# Fitting a nanobody to an acyl carrier protein

A protein surface that mixes oily side chains with charged ones poses a chemical problem. Covering the oily patches releases water favorably, but burying a nearby charge costs energy unless it finds a partner. The polyketide-8 synthase acyl carrier protein from an Acidobacteriota bacterium presents such a site, a largely helical face with leucines and isoleucines set among glutamates and a few basic residues.

The target sequence: MTLDEAQVAKIRTLIAEIIEVEEDQIGPQTRFEDLGADSLRAIEIMAQLEKTFGVSIHQDRLAEMTTLQGVCTVMQGSPPEEVKACGVTAS

The starting nanobody: QVQLQESGGGLVQAGDSLRLSCTTSGSTFSDLIIGWFRQAPGEEREFGASILSDRRIFYADSVKGRFTISRDNAKNTVYLQMNSLKAEDTAVYYCAAYVPYRVRRYPSGTYWGQGTQVTVSS

Predicted starting complex, target first:
């Protein structure tokens, strides 16, 4: 899917709720495990993103969903090496 | 509260199979994301496998193809069938259940069992 800034903000909010942190603690490359997230919360993030955006996420992509950048890449259906309009462009 | 009890651990030889069980109580089983983690001595606890209420299954790469997770909702039980065991599978295996905040009937978070030791000798 194509993600705009409002959709990225919605993703960030959903992730923050699930791992129980403030949204401003979630930078583009902040690892969720460094914020206290476990793998079951990562699975919940995937499941809630599927519901919220009406998408299907291949479970093999779960390992890539450890940062906001990774989540956005998976949501766009792109290979892991691509950087998208997730607000997480690497310099 | 969610309560978890693991069983089925033991000492086996490389190449053997073993089945772990995790029985849950004190909560609505169908709302939970349930999984198995393991922790070797001196290591951090690592994810192994999980199964959702709709029976979707997730495996860590290190166990994919060798371990099978299943659930029996009638018995509030999740099983981990471990085949082709290797020495590196030696660890304490923990059952865990995540209670999503959206369920709202009890505190959100991850609940852990006491662990069951699996030892694989070469």
């Amino acid at each position: 899917m194509t993600l705009d800034e409002a959709q990225v903000a919605k993703i960030r909010t959903l992730i923050a709720e699930i791992i129980e942190v403030e949204e401003d603690q979630i930078g583009p490359q902040t690892r969720f495990e460094d914020l206290g997230a476990d793998s079951l919360r990562a699975i919940e993030i995937m499941a809630q993103l599927e519901k919220t955006f009406g998408v299907s996420i291949h479970q093999d992509r779960l390992a890539e969903m450890t940062t906001l950048q990774g989540v956005c890449t998976v949501m766009q259906g792109s290979p892991p090496e691509e950087v998208k309009a997730c607000g997480v462009t690497a310099s | 509260q969610v309560q978890l009890q693991e069983s089925g651990g033991g000492l086996v030889q490389a190449g053997d199979s073993l089945r772990l069980s995790c029985t849950t109580s004190g909560s609505t089983f169908s709302d939970l994301i349930i999984g198995w983690f393991r922790q070797a001595p001196g290591e951090e606890r690592e994810f192994g496998a999980s199964i959702l209420s709709d029976r979707r299954i997730f495996y860590a790469d290190s166990v994919k193809g060798r371990f099978t997770i299943s659930r029996d909702n009638a018995k509030n039980t999740v099983y981990l069938q471990m085949n082709s065991l290797k020495a590196e599978d030696t660890a304490v295996y923990y059952c865990a259940a995540y209670v999503p905040y959206r369920v709202r009937r009890y505190p959100s978070g991850t609940y852990w069992g006491q662990g069951t030791q699996v030892t694989v000798s070469s």

Numbering runs sequentially along each chain rather than following an antibody scheme. All structures and changes in binding came from computer predictions, and none was measured.

In the starting model, the binder's Ile33, Phe37, Phe47, Leu52 and Phe58 gathered around target Leu40 and Ile43. Of the three binding loops, CDR2 offered Arg56 to target Glu50, and CDR3 offered Arg102 to target Glu44. Each round made two swaps in the parent sequence, meaning the best binder so far, and was judged against it.

## 1. Ala97 to Trp and Tyr98 to Arg

In CDR3, Ala97 only grazed target Leu40, while Tyr98 lay against target Leu40, Arg41 and Glu44. The predicted effect was about neutral, and the parent sequence stayed.

Trp97 made little more contact despite its bulk. Arg98 formed a salt bridge with target Glu44 and a hydrogen bond to the backbone of target Ile18, but sat near the positive target Arg41. Gains and costs may have canceled.

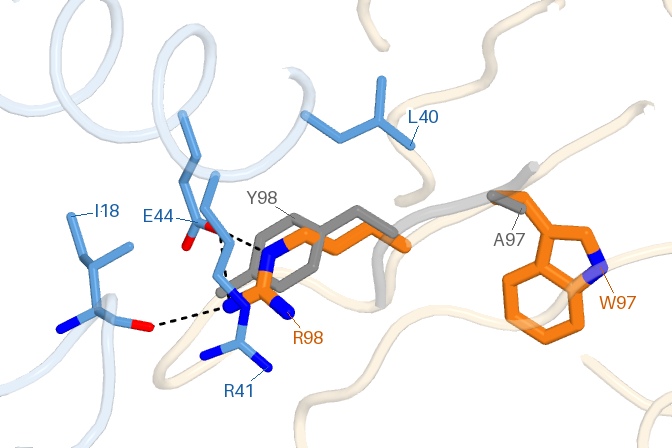
Tyr98 to Arg and Ala97 to Trp, with old side chains in gray, new ones in orange, and target Ile18, Leu40, Arg41 and Glu44 in blue. Each close-up shows one of several predicted models, with close polar atoms joined by dashes; the description keeps to bonds found in a majority of the models.

## 2. Ser50 to Ile and Thr110 to His

Ser50 in CDR2 brushed target Leu40 and Ile43, and Thr110 in CDR3 hydrogen-bonded to target Asp38. The variant ranked worse.

No reliable complex emerged, so contacts could not explain the result. Crowding by isoleucine or loss of the threonine's hydrogen bond were only possibilities.

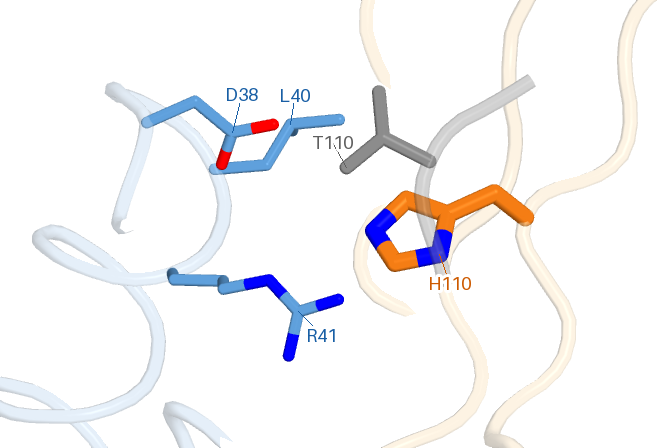
Thr110 to His, with target Asp38, Leu40 and Arg41.

## 3. Tyr98 to Arg and Tyr101 to Arg

Both tyrosines belonged to CDR3, with Tyr98 covering target Leu40, Arg41 and Glu44, and Tyr101 resting on target Glu17. The calculation favored the pair, which entered the parent sequence.

Arg98 kept the tyrosine's packing partners and again bonded to target Glu44 and the Ile18 backbone, despite the like charge nearby. Arg101 found no stable partner. Arginine's long stem and charged tip plausibly suited this mixed surface, but Arg98 had brought no net gain alongside Trp97, so it could not take sole credit.

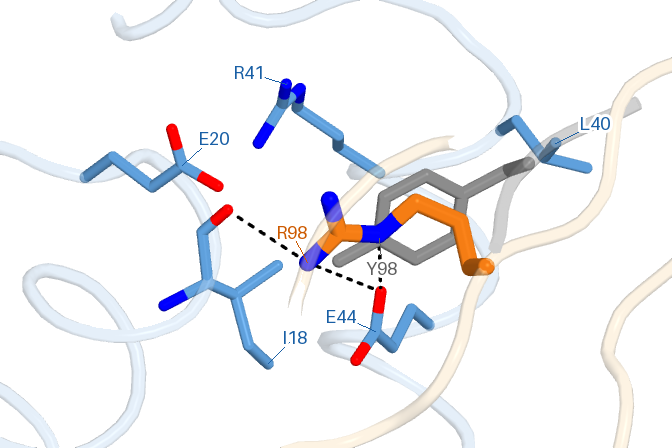
Tyr98 to Arg, among target Ile18, Glu20, Leu40, Arg41 and Glu44.

## 4. Ile33 to Thr and Phe58 to Ile

Ile33 in CDR1 touched target Leu40 and Glu44, while Phe58 in CDR2 spanned target Ile43, Met46, Gln59 and Leu62. The variant ranked about level with the parent sequence and was not kept.

The binder shifted. Thr33 added a hydrogen bond to target Glu44, and Ile58 settled on target Ala47. Binder Arg56 lost its salt bridge as binder Asp54 gained one with target Lys51, suggesting an even trade between two arrangements.

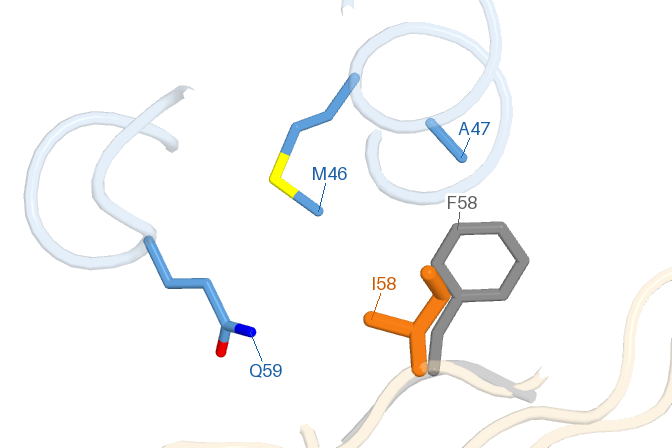
Phe58 to Ile, with the old binder overlaid on the new pose near target Met46, Ala47 and Gln59.

## 5. Arg56 to Lys and Ile57 to Thr

In CDR2, Arg56 paired with target Glu50, and the backbone of binder Ile57 hydrogen-bonded to target Gln59. The predicted effect was positive, and both swaps were carried forward.

Both interactions survived, and Lys56 also leaned on target Gln59. Binder Leu52 reached target Ala47, and binder Pro100 met target Glu44. The two swaps together may have let the loops seat more closely.

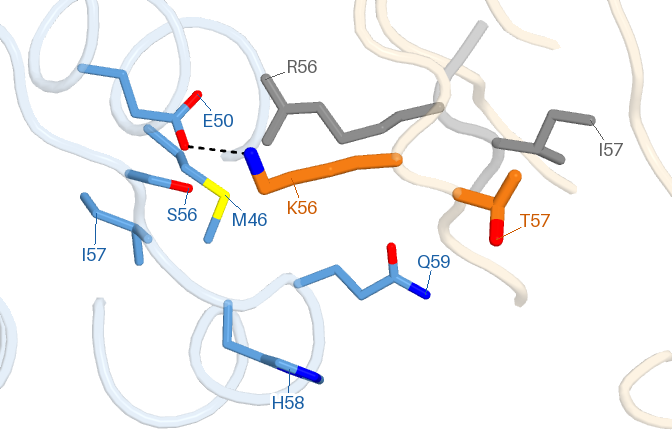
Arg56 to Lys and Ile57 to Thr, facing target Met46, Glu50 and Gln59.

## 6. Leu52 to Phe and Ala97 to Glu

Leu52 in CDR2 sat against target Ile43 and Ala47, while Ala97 lay at the edge of target Leu40. This combination was strongly disfavored by the calculation.

Phe52 added contact with target Glu44, but binder Ile33 left target Ile43 and binder Lys56 left target Gln59. Glu97 gained no target partner. The ring may have displaced its neighbors, or the new acid may have been costly to bury.

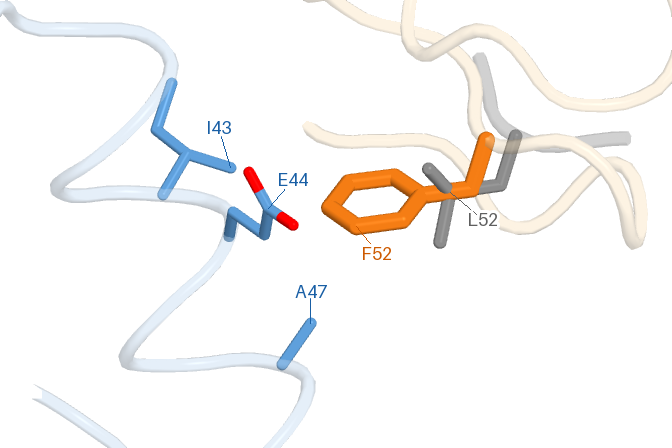
Leu52 to Phe, with the old binder superposed on the new pose beside target Ile43, Glu44 and Ala47.

## 7. Thr28 to Ile and Arg101 to Val

Thr28 in CDR1 had no lasting contact with the target, and Arg101 by now rested on target Glu17. The variant ranked better and became the parent sequence.

Val101 nestled among target Glu17, Ile18 and Gln48, and its backbone hydrogen-bonded to target Glu44 and Gln48. Binder Arg102 also gained target Leu14. A compact, branched side chain probably helped CDR3 lie close to the helices. Ile28 stayed off the interface, although its contribution was not tested separately.

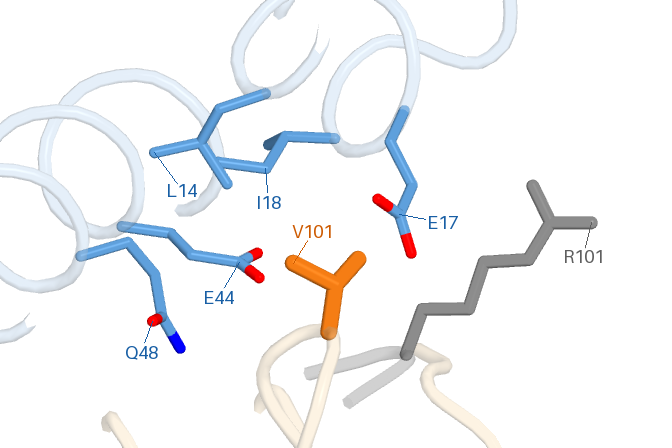
Arg101 to Val, with target Leu14, Glu17, Ile18, Glu44 and Gln48.

## 8. Lys56 to Arg and Arg98 to Asn

Lys56 engaged target Glu50 and Gln59, while Arg98 lay across target Leu40 and Arg41 and paired with target Glu44. The predicted effect was strongly negative.

Asn98 touched only target Leu40. Arg56 kept its salt bridge but not the packing against target Gln59, which also lost its hydrogen bond to binder Thr57. Asparagine likely lacked the necessary reach and charge, though both loops gave up contacts.

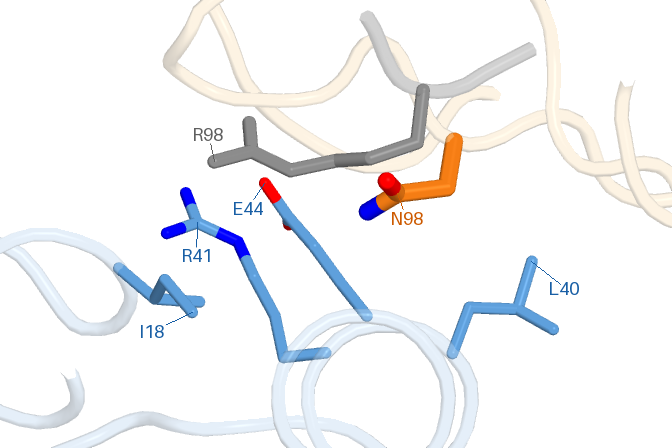
Arg98 to Asn, beside target Ile18, Leu40, Arg41 and Glu44.

## 9. Ser50 to Asp and Val99 to Ser

Ser50 lay just within reach of target Leu40 and Ile43, and Val99 in CDR3 had no regular target partner. The design ranked far worse.

Its placement was too uncertain to read contacts from. Aspartate may have been poorly tolerated beside the hydrophobic patch, or serine may have unsettled CDR3.

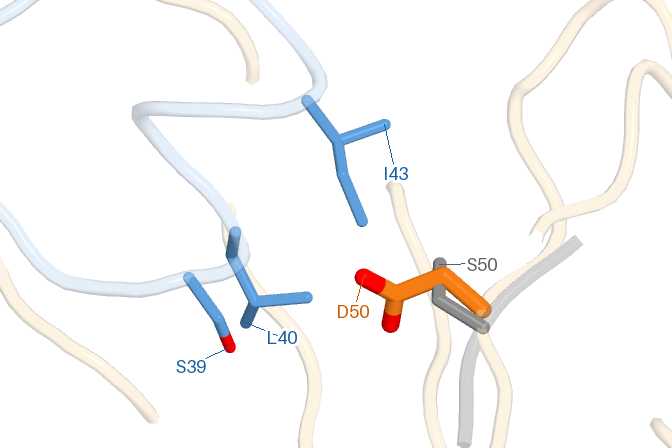
Ser50 to Asp, near target Ser39, Leu40 and Ile43.

## 10. Lys56 to Asn and Arg98 to Trp

Lys56 and Arg98 held salt bridges to target Glu50 and Glu44, respectively. The calculation heavily disfavored replacing them.

The model gave no dependable arrangement to inspect. Removing two positive partners from an acidic face was a plausible cause, as was tryptophan's bulk.

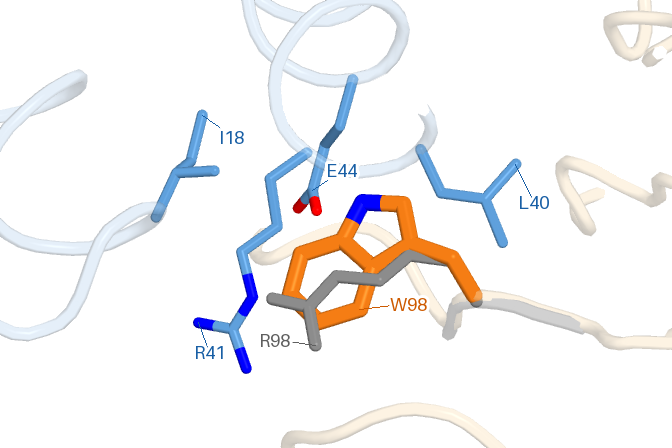
Arg98 to Trp, with the variant overlaid on the earlier design's pose by target Ile18, Leu40, Arg41 and Glu44.

## 11. Lys56 to His and Arg102 to Lys

Lys56 met target Glu50 and Gln59. Arg102 in CDR3 now lay along target Leu14 and formed a salt bridge with target Glu17. The swaps had a large negative predicted effect.

Both salt bridges vanished, leaving only glancing contacts. Histidine is short and mostly neutral, while lysine keeps arginine's charge but lacks its broad, hydrogen-bonding tip. Either difference could have mattered.

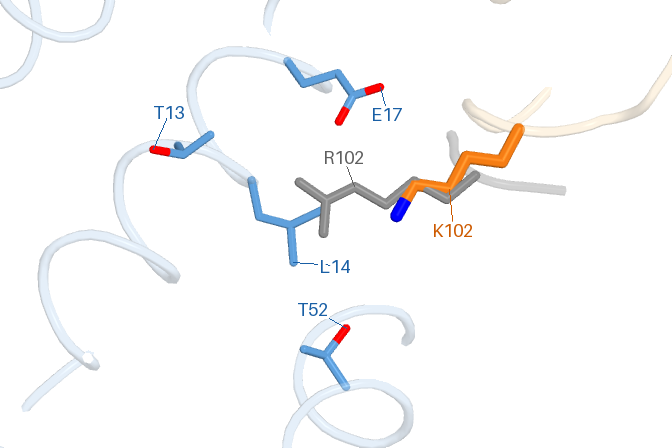
Arg102 to Lys, with target Thr13, Leu14, Glu17 and Thr52.

## 12. Asp31 to Thr and Val101 to Tyr

Asp31 in CDR1 made no consistent target contact, whereas Val101 fitted against target Glu17, Ile18 and Gln48. The result ranked much worse than the parent sequence.

Thr31 remained uninvolved. Tyr101 lost both packing and a backbone hydrogen bond with target Gln48, and CDR2 lost packing against target Ala47 and Gln59. The large ring may have disturbed how the whole binder sat.

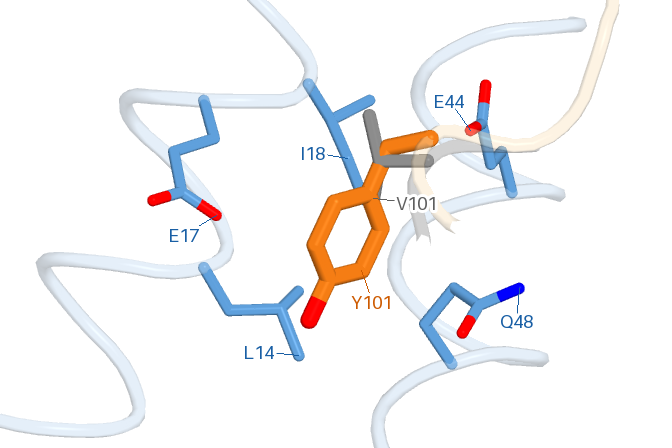
Val101 to Tyr, among target Leu14, Glu17, Ile18, Glu44 and Gln48.

## 13. Leu52 to Val and Val101 to Ala

Leu52 covered target Ile43 and Ala47, and Val101 touched target Glu17, Ile18 and Gln48. Shortening both was disfavored by the calculation.

Val52 scarcely reached target Ile43. Ala101 retained only its contact with target Ile18 and its backbone bond to target Glu44. The smaller side chains probably left space unfilled.

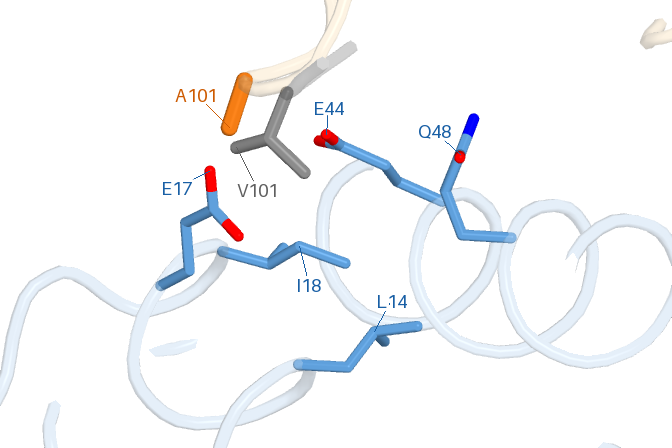
Val101 to Ala, facing target Leu14, Glu17, Ile18, Glu44 and Gln48.

## 14. Phe58 to Tyr and Arg102 to Lys

Phe58 rested on target Ile43, Met46, Gln59 and Leu62, and Arg102 on target Leu14 and Glu17. The pair ranked far worse.

Tyr58 lost target Leu62, and Lys102 again failed to form the salt bridge with target Glu17. New polar contacts elsewhere, including binder Lys64 with target Asp60, did not compensate. A hydroxyl may have suited the oily patch poorly, but the lysine could equally have caused the drop.

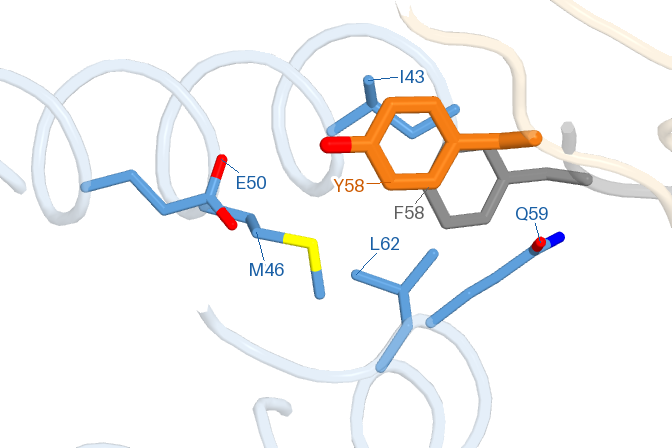
Phe58 to Tyr, with target Ile43, Met46, Glu50, Gln59 and Leu62.

## 15. Ser50 to Asp and Arg98 to Tyr

Ser50 skimmed target Leu40 and Ile43, while Arg98 contacted target Leu40, Arg41 and Glu44. The predicted effect was sharply negative.

No trustworthy pose was available to explain it. Tyr98 had been accommodated in the starting design, whereas every variant altered at binder position 50 had lacked a clear pose. That cast suspicion on Asp50 without isolating it.

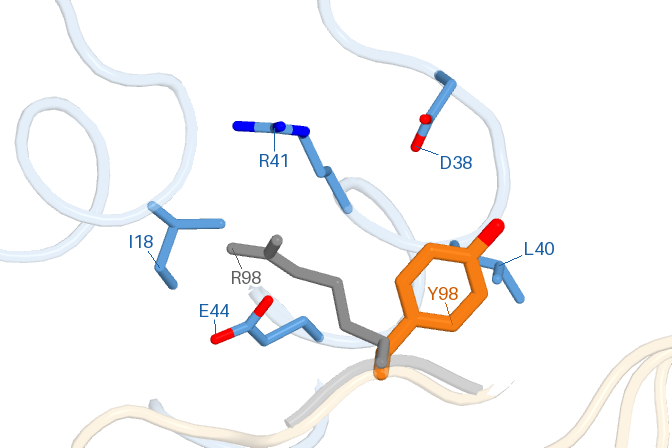
Arg98 to Tyr, with the variant placed on the earlier design's pose near target Ile18, Asp38, Leu40, Arg41 and Glu44.

## 16. Lys56 to Arg and Val101 to Tyr

Lys56 touched target Glu50 and Gln59, and Val101 touched target Glu17, Ile18 and Gln48. Restoring these two starting residues was strongly disfavored by the calculation.

The salt bridge at binder position 56 and both backbone bonds at 101 persisted, but the new side chains gave up packing against target Gln59, Ile18 and Gln48. This suggested that close fit mattered alongside polar bonding.

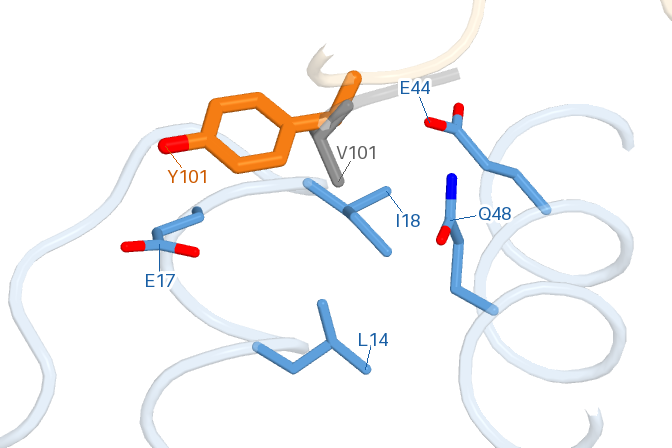
Val101 to Tyr, beside target Leu14, Glu17, Ile18, Glu44 and Gln48.

## 17. Arg102 to Tyr and Thr110 to Asp

Arg102 engaged target Leu14 and Glu17, while Thr110 no longer had a steady partner. This variant ranked worse.

Tyr102 moved to target Ala47, Gln48 and Lys51, and binder Val101 lost its hold on target Gln48. Asp110 gained a salt bridge with target Arg41, apparently too little to offset the rearrangement of CDR3.

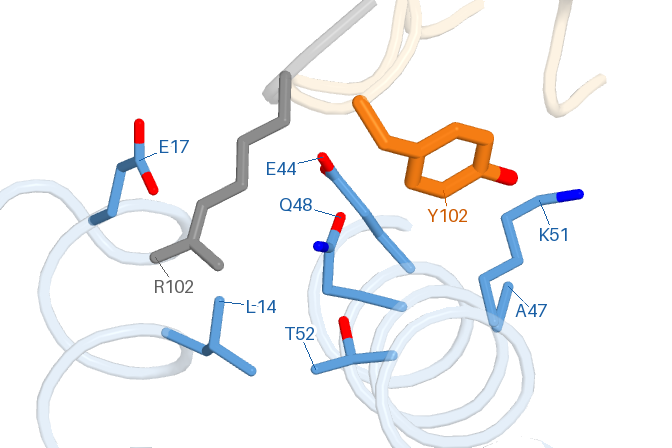
Arg102 to Tyr, with target Leu14, Glu17, Ala47, Gln48 and Lys51.

## 18. Lys56 to Leu and Arg102 to Lys

Lys56 paired with target Glu50, and Arg102 with target Glu17. The calculation disfavored these swaps by a wide margin.

Leu56 found target Met46, while Lys102 merely brushed target Gln48. The new hydrophobic contact was probably a poor exchange for the lost salt bridges.

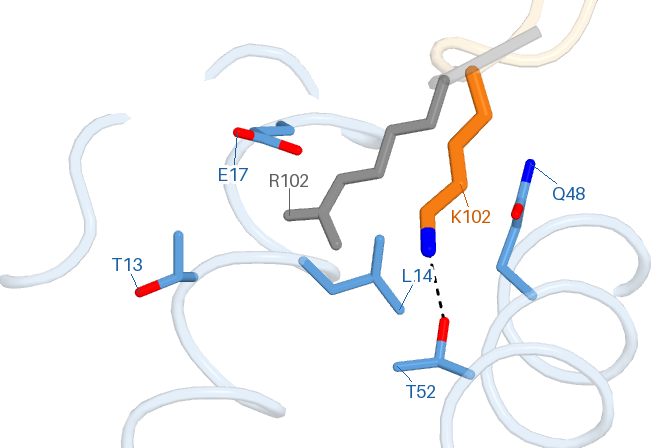
Arg102 to Lys, near target Thr13, Leu14, Glu17, Gln48 and Thr52.

## What the predictions favor at this site

The best design was the one from round 7: QVQLQESGGGLVQAGDSLRLSCTTSGSIFSDLIIGWFRQAPGEEREFGASILSDRKTFYADSVKGRFTISRDNAKNTVYLQMNSLKAEDTAVYYCAARVPVRVRRYPSGTYWGQGTQVTVSS

It carried Thr28 to Ile, Arg56 to Lys, Ile57 to Thr, Tyr98 to Arg and Tyr101 to Val. It ranked far better than the start, and its interface was predicted with confidence.

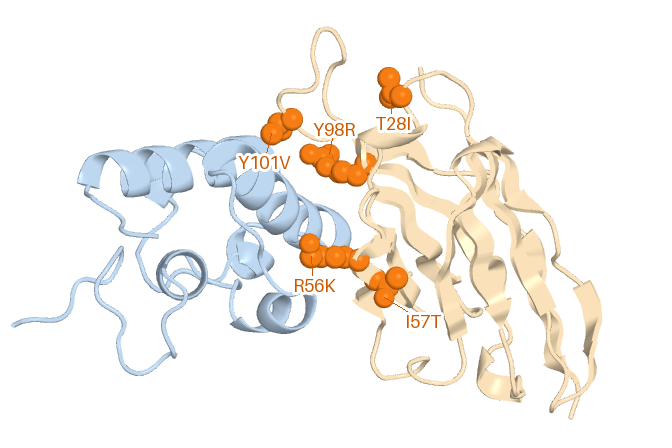
The final complex, with the target in pale blue, the binder in pale orange, and side chains that differ from the start as orange spheres.

Because swaps came in pairs, preferences at single positions remain inferences. The predictions favored a hydrophobic center, with binder Phe37, Phe47, Leu52 and Phe58 covering target Leu40, Ile43, Met46, Ala47 and Leu62. Around it they favored long, positive side chains matched to particular glutamates: Lys56 for target Glu50, Arg98 for target Glu44 and Arg102 for target Glu17. At binder position 101, they favored a compact, branched residue that packed against target Ile18 while its backbone bonded to target Glu44 and Gln48.

The calculation disfavored designs that put bulk or an acid at binder position 50, resized Leu52 or Val101, or removed those positive charges. It also argued against treating lysine and arginine as interchangeable, since the favored binder matched this surface in shape as well as charge.